# Nanobody design against a DUF930 domain-containing protein from Hyphomicrobiales

Target sequence: MKYASCPFAAGFIYIIATTNVFAINALETQQLEQLDTQTRLEQRCDIEAMERLHKDTKWSPDKVLAYAYSDPKTGHHSIKAEGAAFRAKGKWYHLSYNCIAEDNHITIKSFDYKIGKLIPRKNWEKHYLVP

Starting nanobody, numbered sequentially rather than by an antibody scheme: QVQLQESGGGLVQAGGSLRLSCAASGNISSFLTMGWYRQAPGKEREFVASIRLNGRTIYADSVKGRFTISRDNAKNTVYLQMNSLKPEDTAVYYCAVGNSGIVVLERSYDYWGQGTQVTVSS

Modelled complex:
């Protein structure tokens, strides 16, 4: 047999790990570690929200607020933010997310979110949303 | 555009106190978050404290119990009361303002002051 199928040696190493594509860097980790464990979780989860919105969509969020419409529900290593919001391109949108982290509150175990509707500008001020 | 001006820095003996102020001016909108960072020579700028419009505060562990952040929303001014100062508190202190729930990352702040020197002698 003279023709084996060419293996694409498929070492396609290019799976360059789009998982954790937006893992925080060493400086950001150090800054988070300056915080108590609960605050660290809150900050880390909001960072994850911004990173996931950037990764999964063409949005370029520059602000996120976990408690715009309601306070998040917190567990020992988890945050459920039903009343969050994010800003992209000068507009604010509803956001809900569920975030679970490892004990260090740096490594994210799972993160799910749902993008909601545009928030009308007349509603921004009472929900701490700036232009 | 917004300008931030810190004041209240200076030289103080270890164990002493200082109060920093930072007033915002210019095209001011309400800022969700006002905060303080510091940078010692040869070190990276580090988070010190933040306060939200609703009064919630966050402190770096190294300053909890010694520093108190507060704000006067009518004056768009943030304060940092620093007690029980130690030589390792020596740094340039910067105020910053922004509108993100993320407060621990420098890139989350929209405007920064010029800084005020705090020097704590032993």
């Amino acid at each position: 047999m003279k023709y084996a199928s060419c293996p694409f040696a498929a070492g396609f190493i290019y799976i360059i790990a789009t998982t954790n594509v937006f893992a925080i860097n060493a400086l950001e980790t150090q800054q988070l570690e300056q915080l108590d464990t609960q605050t660290r979780l809150e900050q880390r989860c909001d960072i994850e929200a911004m990173e996931r919105l950037h990764k999964d969509t063409k949005w370029s969020p520059d602000k996120v607020l976990a408690y715009a419409y309601s306070d998040p529900k917190t567990g020992h290593h988890s945050i459920k933010a039903e009343g969050a919001a994010f800003r992209a391109k000068g507009k604010w949108y509803h956001l809900s997310y569920n975030c679970i982290a490892e004990d260090n509150h740096i490594t994210i175990k799972s993160f799910d979110y749902k993008i909601g509707k545009l928030i009308p500008r007349k509603n921004w001020e009472k929900h701490y949303l700036v232009p | 555009q917004v300008q931030l001006q810190e004041s209240g820095g200076g030289l103080v003996q270890a164990g002493g106190s200082l109060r920093l102020s930072c007033a915002a001016s210019g095209n001011i909108s309400s800022f969700l978050t006002m905060g303080w960072y510091r940078q010692a020579p040869g070190k990276e700028r580090e988070f010190v404290a933040s306060i939200r419009l609703n009064g919630r505060t966050i402190y770096a562990d190294s300053v909890k119990g010694r520093f108190t952040i507060s704000r006067d929303n009518a004056k768009n001014t943030v304060y940092l009361q620093m007690n029980s100062l130690k030589p390792e508190d020596t740094a340039v202190y910067y105020c910053a303002v922004g509108n993100s729930g993320i407060v621990v990352l420098e890139r989350s702040y929209d405007y920064w002051g010029q800084g005020t020197q705090v020097t704590v002698s032993s």

All structures and binding outcomes here are predictions from modeled complexes, not measurements.

## Round 1

What does the nanobody mutation I102L in CDR3 do?

Prediction: It underperforms the starting design in silico. Ile102 nestles against the target's Asp46, Ile47, Met50 and Val64. Leucine keeps these neighbors and adds Gln43, so lost contacts are no explanation; isoleucine's branching near the backbone may fit better.

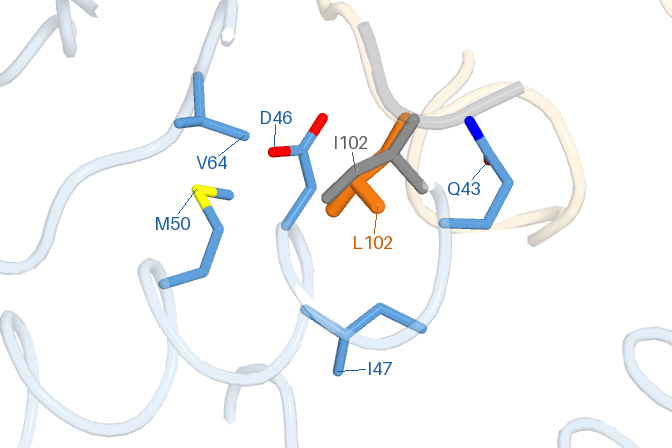
I102L beside target Gln43, Asp46, Ile47, Met50 and Val64, with the old side chain gray, the new orange and target residues blue. Each close-up shows one of several predicted models, with close polar atoms joined by dashes; a bond that most other predictions lack is treated as absent in the text.

## Round 2

How does S100Y/E106L in CDR3 fare?

Prediction: The pair is computed to be unfavorable. Tyr100 adds target Asp62 and Met50 to serine's contact with Lys63, while Leu106 loses glutamate's faint touch on Gln31. Nanobody Gly101 and Ile102 both let go of target Val64, suggesting that the bulky ring displaces the loop.

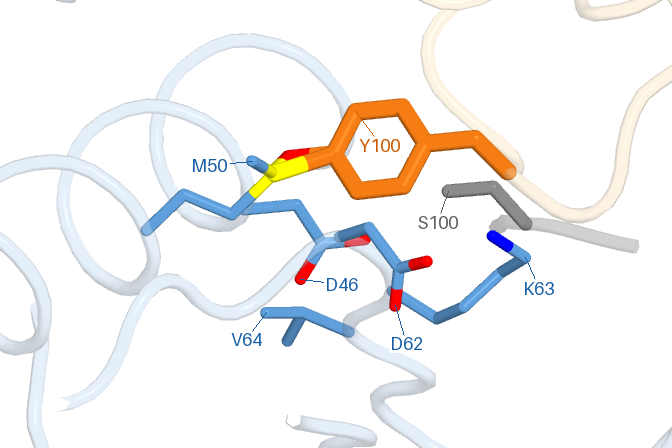
S100Y near target Asp46, Met50, Asp62, Lys63 and Val64.

## Round 3

What follows from L53I/L105G/R107K, spanning CDR2 and CDR3?

Prediction: Binding is predicted to diminish. Ile53 preserves leucine's contact with target Tyr128. Gly105 trades packing against Glu28 and Ile47 for a backbone hydrogen bond to Gln31, and Lys107 drops arginine's salt bridges to Glu28 and Glu51. Their separate effects are unresolved.

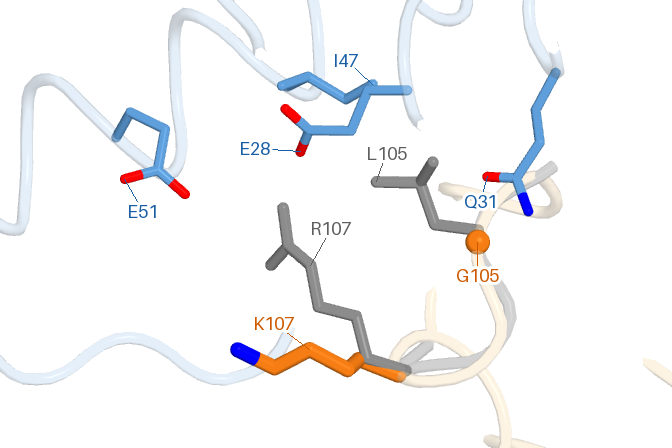
L105G and R107K near target Glu28, Gln31, Ile47 and Glu51.

## Round 4

What about R107H alone?

Prediction: It performs about the same in silico and is not kept. Histidine only grazes target Glu28, giving up the salt bridges. These appear dispensable, making Leu105's lost packing a likelier cause of the previous result.

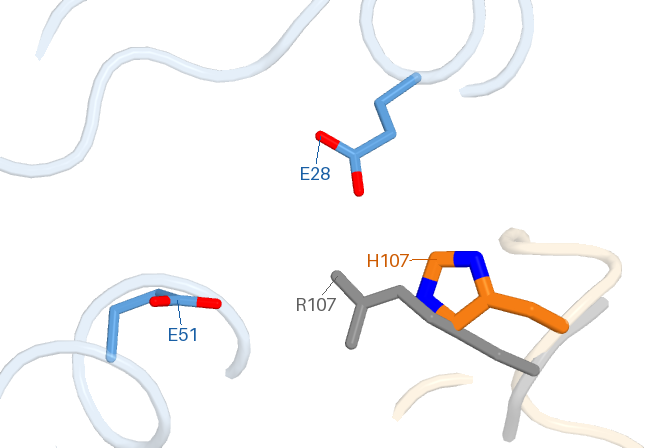
R107H near target Glu28 and Glu51.

## Round 5

How does G101V affect CDR3?

Prediction: It is predicted to impair binding. Gly101 hydrogen-bonds through its backbone to target Gln43 and Val64. Valine keeps the Gln43 bond and reaches Leu65 and Tyr67, but loses the Val64 pairing. A side chain may hinder the loop's close approach.

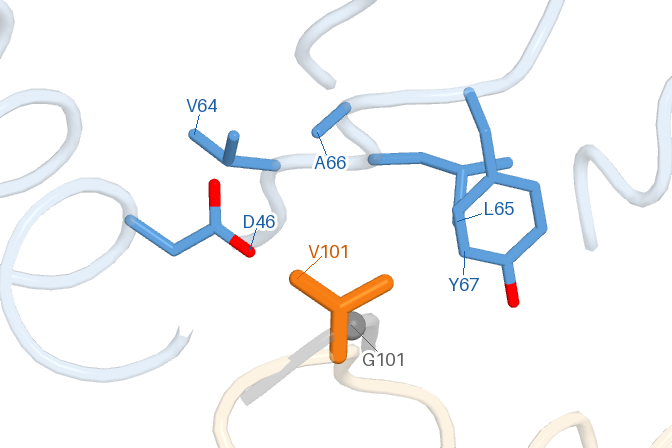
G101V near target Asp46, Val64, Leu65, Ala66 and Tyr67.

## Round 6

What does R52P/N99A/I102S do across CDR2 and CDR3?

Prediction: The combination underperforms in silico. Pro52 loses arginine's hydrogen bond to target Tyr67, and Ala99 keeps Lys63 but loses Val130. Ser102 exchanges hydrophobic packing for hydrogen bonds to Gln43 and Asp46, while neighboring Gly101 loses its backbone bonds. No single mutation can be blamed.

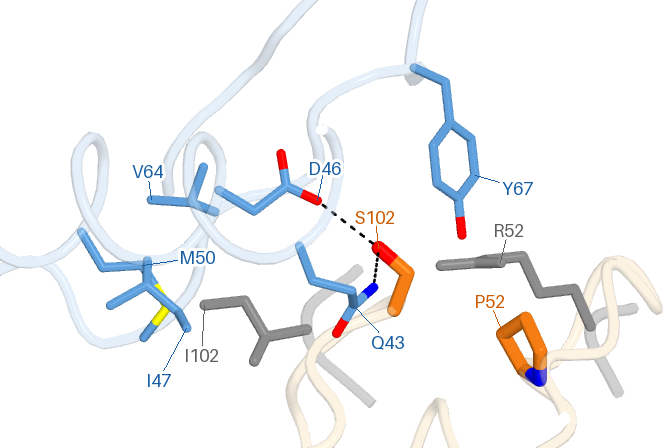
R52P and I102S near target Gln43, Asp46, Ile47, Met50, Val64 and Tyr67.

## Round 7

What happens with G101K?

Prediction: It is computed to be strongly unfavorable. No reliable binding arrangement emerges, so lysine's contacts cannot be described. As with valine, there may be too little room where glycine's backbone meets the target.

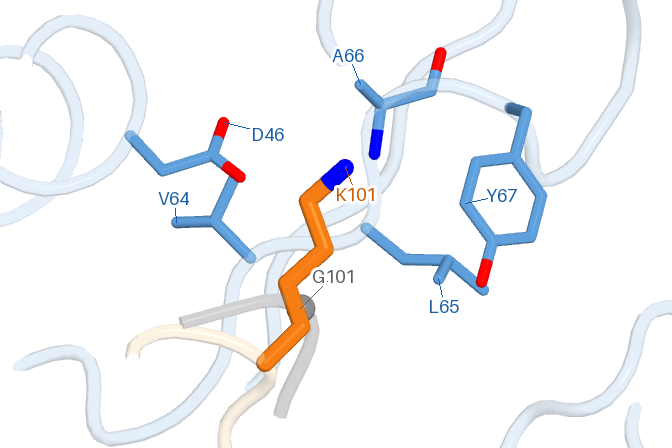
G101K near target Asp46, Val64, Leu65, Ala66 and Tyr67.

## Round 8

How does I102S fare by itself?

Prediction: Serine is predicted to diminish binding. It merely brushes target Gln43, Asp46 and Ile47, and no longer reaches Met50 or Val64. A small polar group probably leaves this partly hydrophobic patch underfilled.

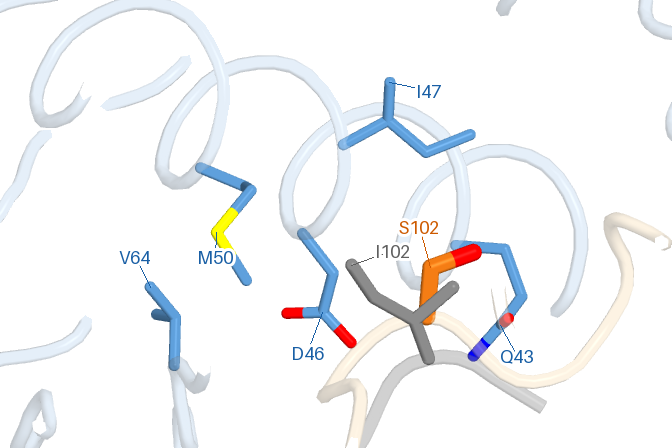
I102S near target Gln43, Asp46, Ile47, Met50 and Val64.

## Round 9

What does the CDR2 charge reversal R52E do?

Prediction: It is predicted to improve binding and enters the working design. Glutamate gives up arginine's hydrogen bond and most of its packing with target Tyr67, which nanobody Asn54 now contacts. This hardly explains the gain, though negative charge may suit the area around target Lys63.

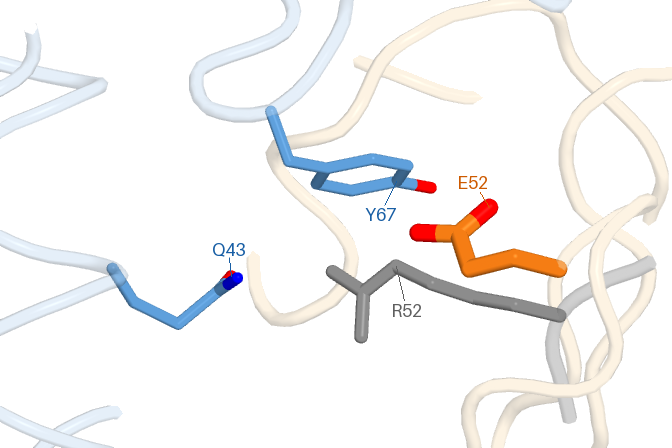
R52E near target Gln43 and Tyr67.

## Round 10

How does G101R/R107P compare with the working design?

Prediction: It underperforms in silico. Arg101 forms salt bridges to target Glu42 and Asp46 but loses glycine's Val64 pairing, and nanobody Ile102 slips off Met50. Pro107 abandons arginine's contacts with Glu28 and Phe22. Crowding at position 101 is plausible, though proline may contribute.

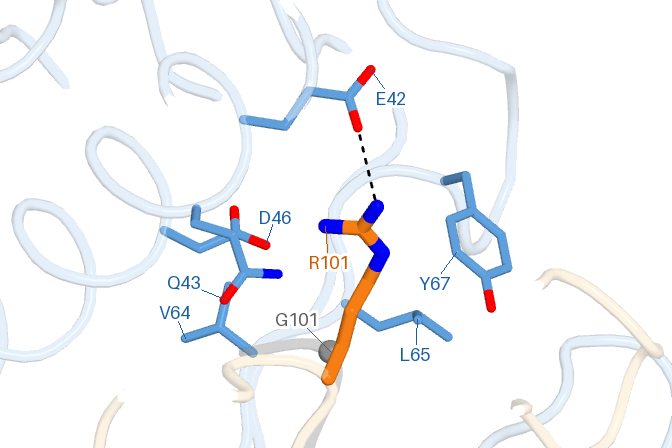
G101R near target Glu42, Gln43, Asp46, Val64, Leu65 and Tyr67.

## Round 11

What is the effect of L32I/V104Q in CDR1 and CDR3?

Prediction: The pair is predicted to impair binding. Nanobody Ile32 keeps target Val130 but swaps Leu65 for Lys63 and Trp92. Gln104 loses valine's Gln31 contact and backbone bond to Gln43. Its polar amide may sit poorly beside the target's Leu32 and Leu35.

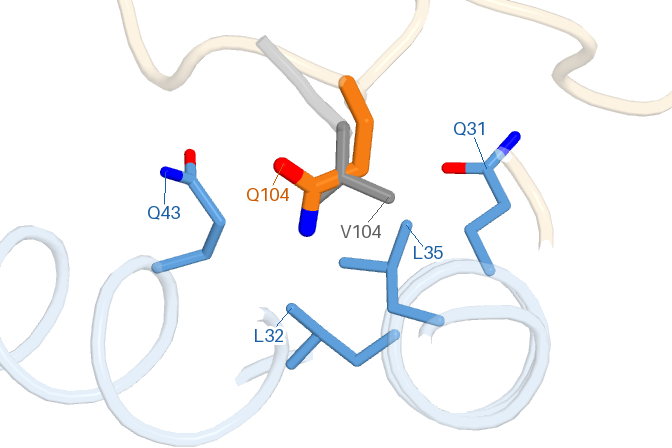
V104Q near target Gln31, Leu32, Leu35 and Gln43.

## Round 12

What does the CDR3 charge reversal E106R do?

Prediction: Computed binding is essentially unchanged, and the mutation is not kept. Glutamate's hydrogen bond to target Gln31 disappears and arginine finds no lasting partner, suggesting this side chain matters little.

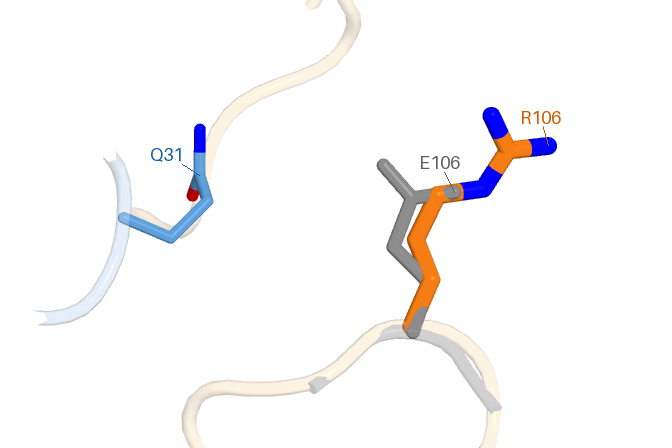
E106R near target Gln31.

## Round 13

How does R56Y/V104Y/D110E fare across CDR2 and CDR3?

Prediction: It outperforms the working design in silico and replaces it. Tyr56 stays against target Tyr67, trading arginine's Asp71 salt bridge for a hydrogen bond to Glu42. Tyr104 retains valine's contacts, reaches Ile47 and hydrogen-bonds to the Glu28 backbone. Glu110 loses aspartate's marginal contact with Lys63, which now forms a salt bridge with nanobody Glu52. The credit cannot be divided.

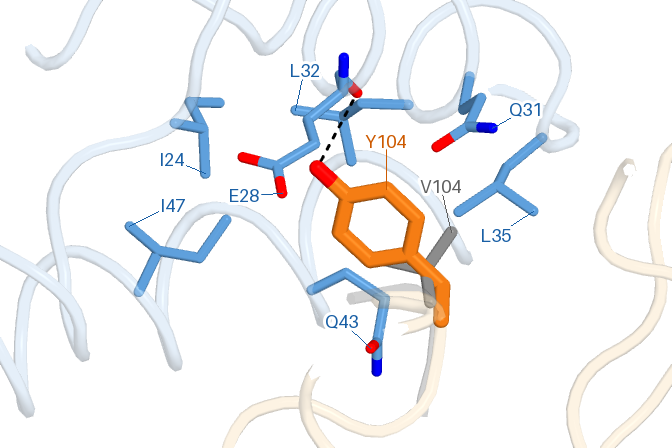
V104Y near target Ile24, Glu28, Gln31, Leu32, Leu35, Gln43 and Ile47.

## Round 14

What comes of L32D/Y104V?

Prediction: The pair is predicted to boost binding and is carried forward. In CDR1, Asp32 gives up leucine's contact with target Val130 and forms salt bridges to Lys63 and Arg87 on the target's strands. The restored Val104 loses tyrosine's extra reach but still meets target Gln31, Leu32 and Leu35. Charge pairing is the likely benefit, although it is not tested alone.

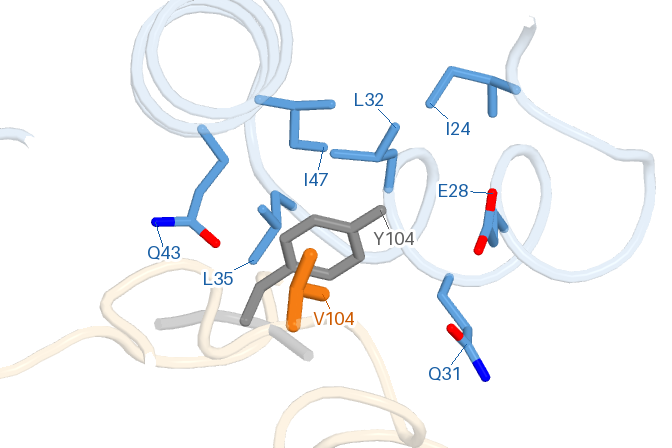
Y104V near target Ile24, Glu28, Gln31, Leu32, Leu35, Gln43 and Ile47.

## Round 15

What does I102S do in this background?

Prediction: It is predicted to impair binding severely. Serine touches target Ile47 and hydrogen-bonds to Gln43 but loses Asp46 and Met50. Nanobody Gly101 and Val104 also lose their backbone bonds to Gln43, suggesting that isoleucine holds the loop in place.

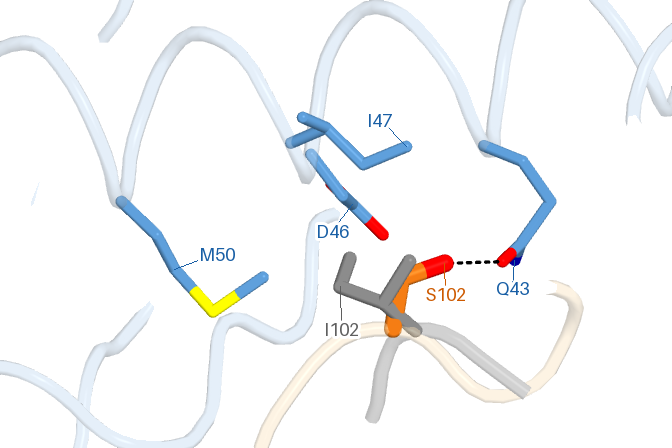
I102S near target Gln43, Asp46, Ile47 and Met50.

## Round 16

How does D32I/Y56R fare in CDR1 and CDR2?

Prediction: It underperforms by a wide margin in silico. Ile32 rests on target Val130 without aspartate's salt bridges to Lys63 and Arg87. Arg56 contacts Tyr67 but lacks tyrosine's bond to Glu42, and nanobody Glu52 loses Lys63. Disrupted charge pairing probably accounts for much of the drop.

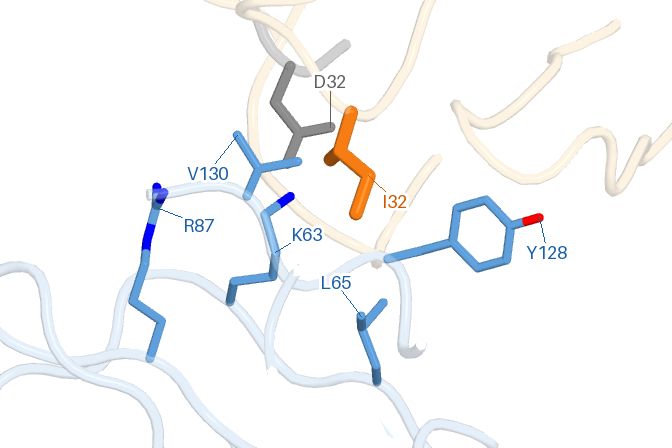
D32I near target Lys63, Leu65, Arg87, Tyr128 and Val130.

## The final design

The best design comes from round 14 and carries L32D/R52E/R56Y/D110E. It far outperforms the starting nanobody in silico, with a confidently modeled interface.

Final sequence: QVQLQESGGGLVQAGGSLRLSCAASGNISSFDTMGWYRQAPGKEREFVASIELNGYTIYADSVKGRFTISRDNAKNTVYLQMNSLKPEDTAVYYCAVGNSGIVVLERSYEYWGQGTQVTVSS

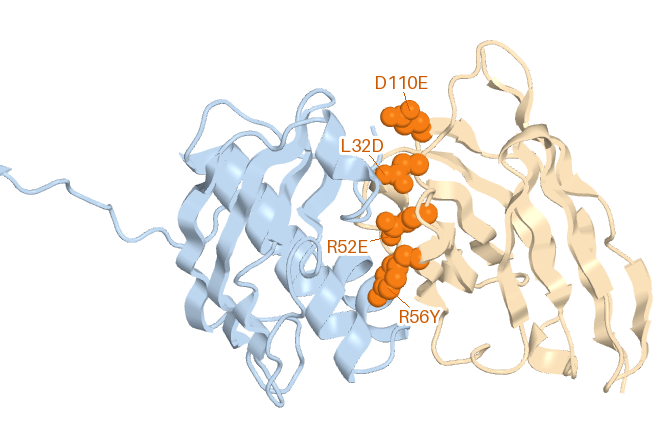
The final complex, with the target pale blue, the nanobody pale orange and side chains that differ from the start as orange spheres.

## What this target wants from a binder

The predictions favor a CDR3 that fits closely against the target's helices. Gly101 allows backbone hydrogen bonding, and Ile102 covers target Asp46, Ile47 and Met50. Position 104 suits valine or tyrosine beside target Leu32 and Leu35, while Leu105 lies against Glu28 and Ile47.

They also favor acidic side chains at nanobody positions 32 and 52, facing the target's basic Lys63 and Arg87 patch, and Tyr56 reaching target Glu42. Of these, only Glu52 is tested alone. Positions 106 and 107 appear more forgiving, and Glu110 has no demonstrated role.

In these models, the changes to avoid are a side chain at 101 and serine or even leucine at 102. Evidence from combined mutations also argues against bulk at 100, glutamine at 104 and glycine at 105.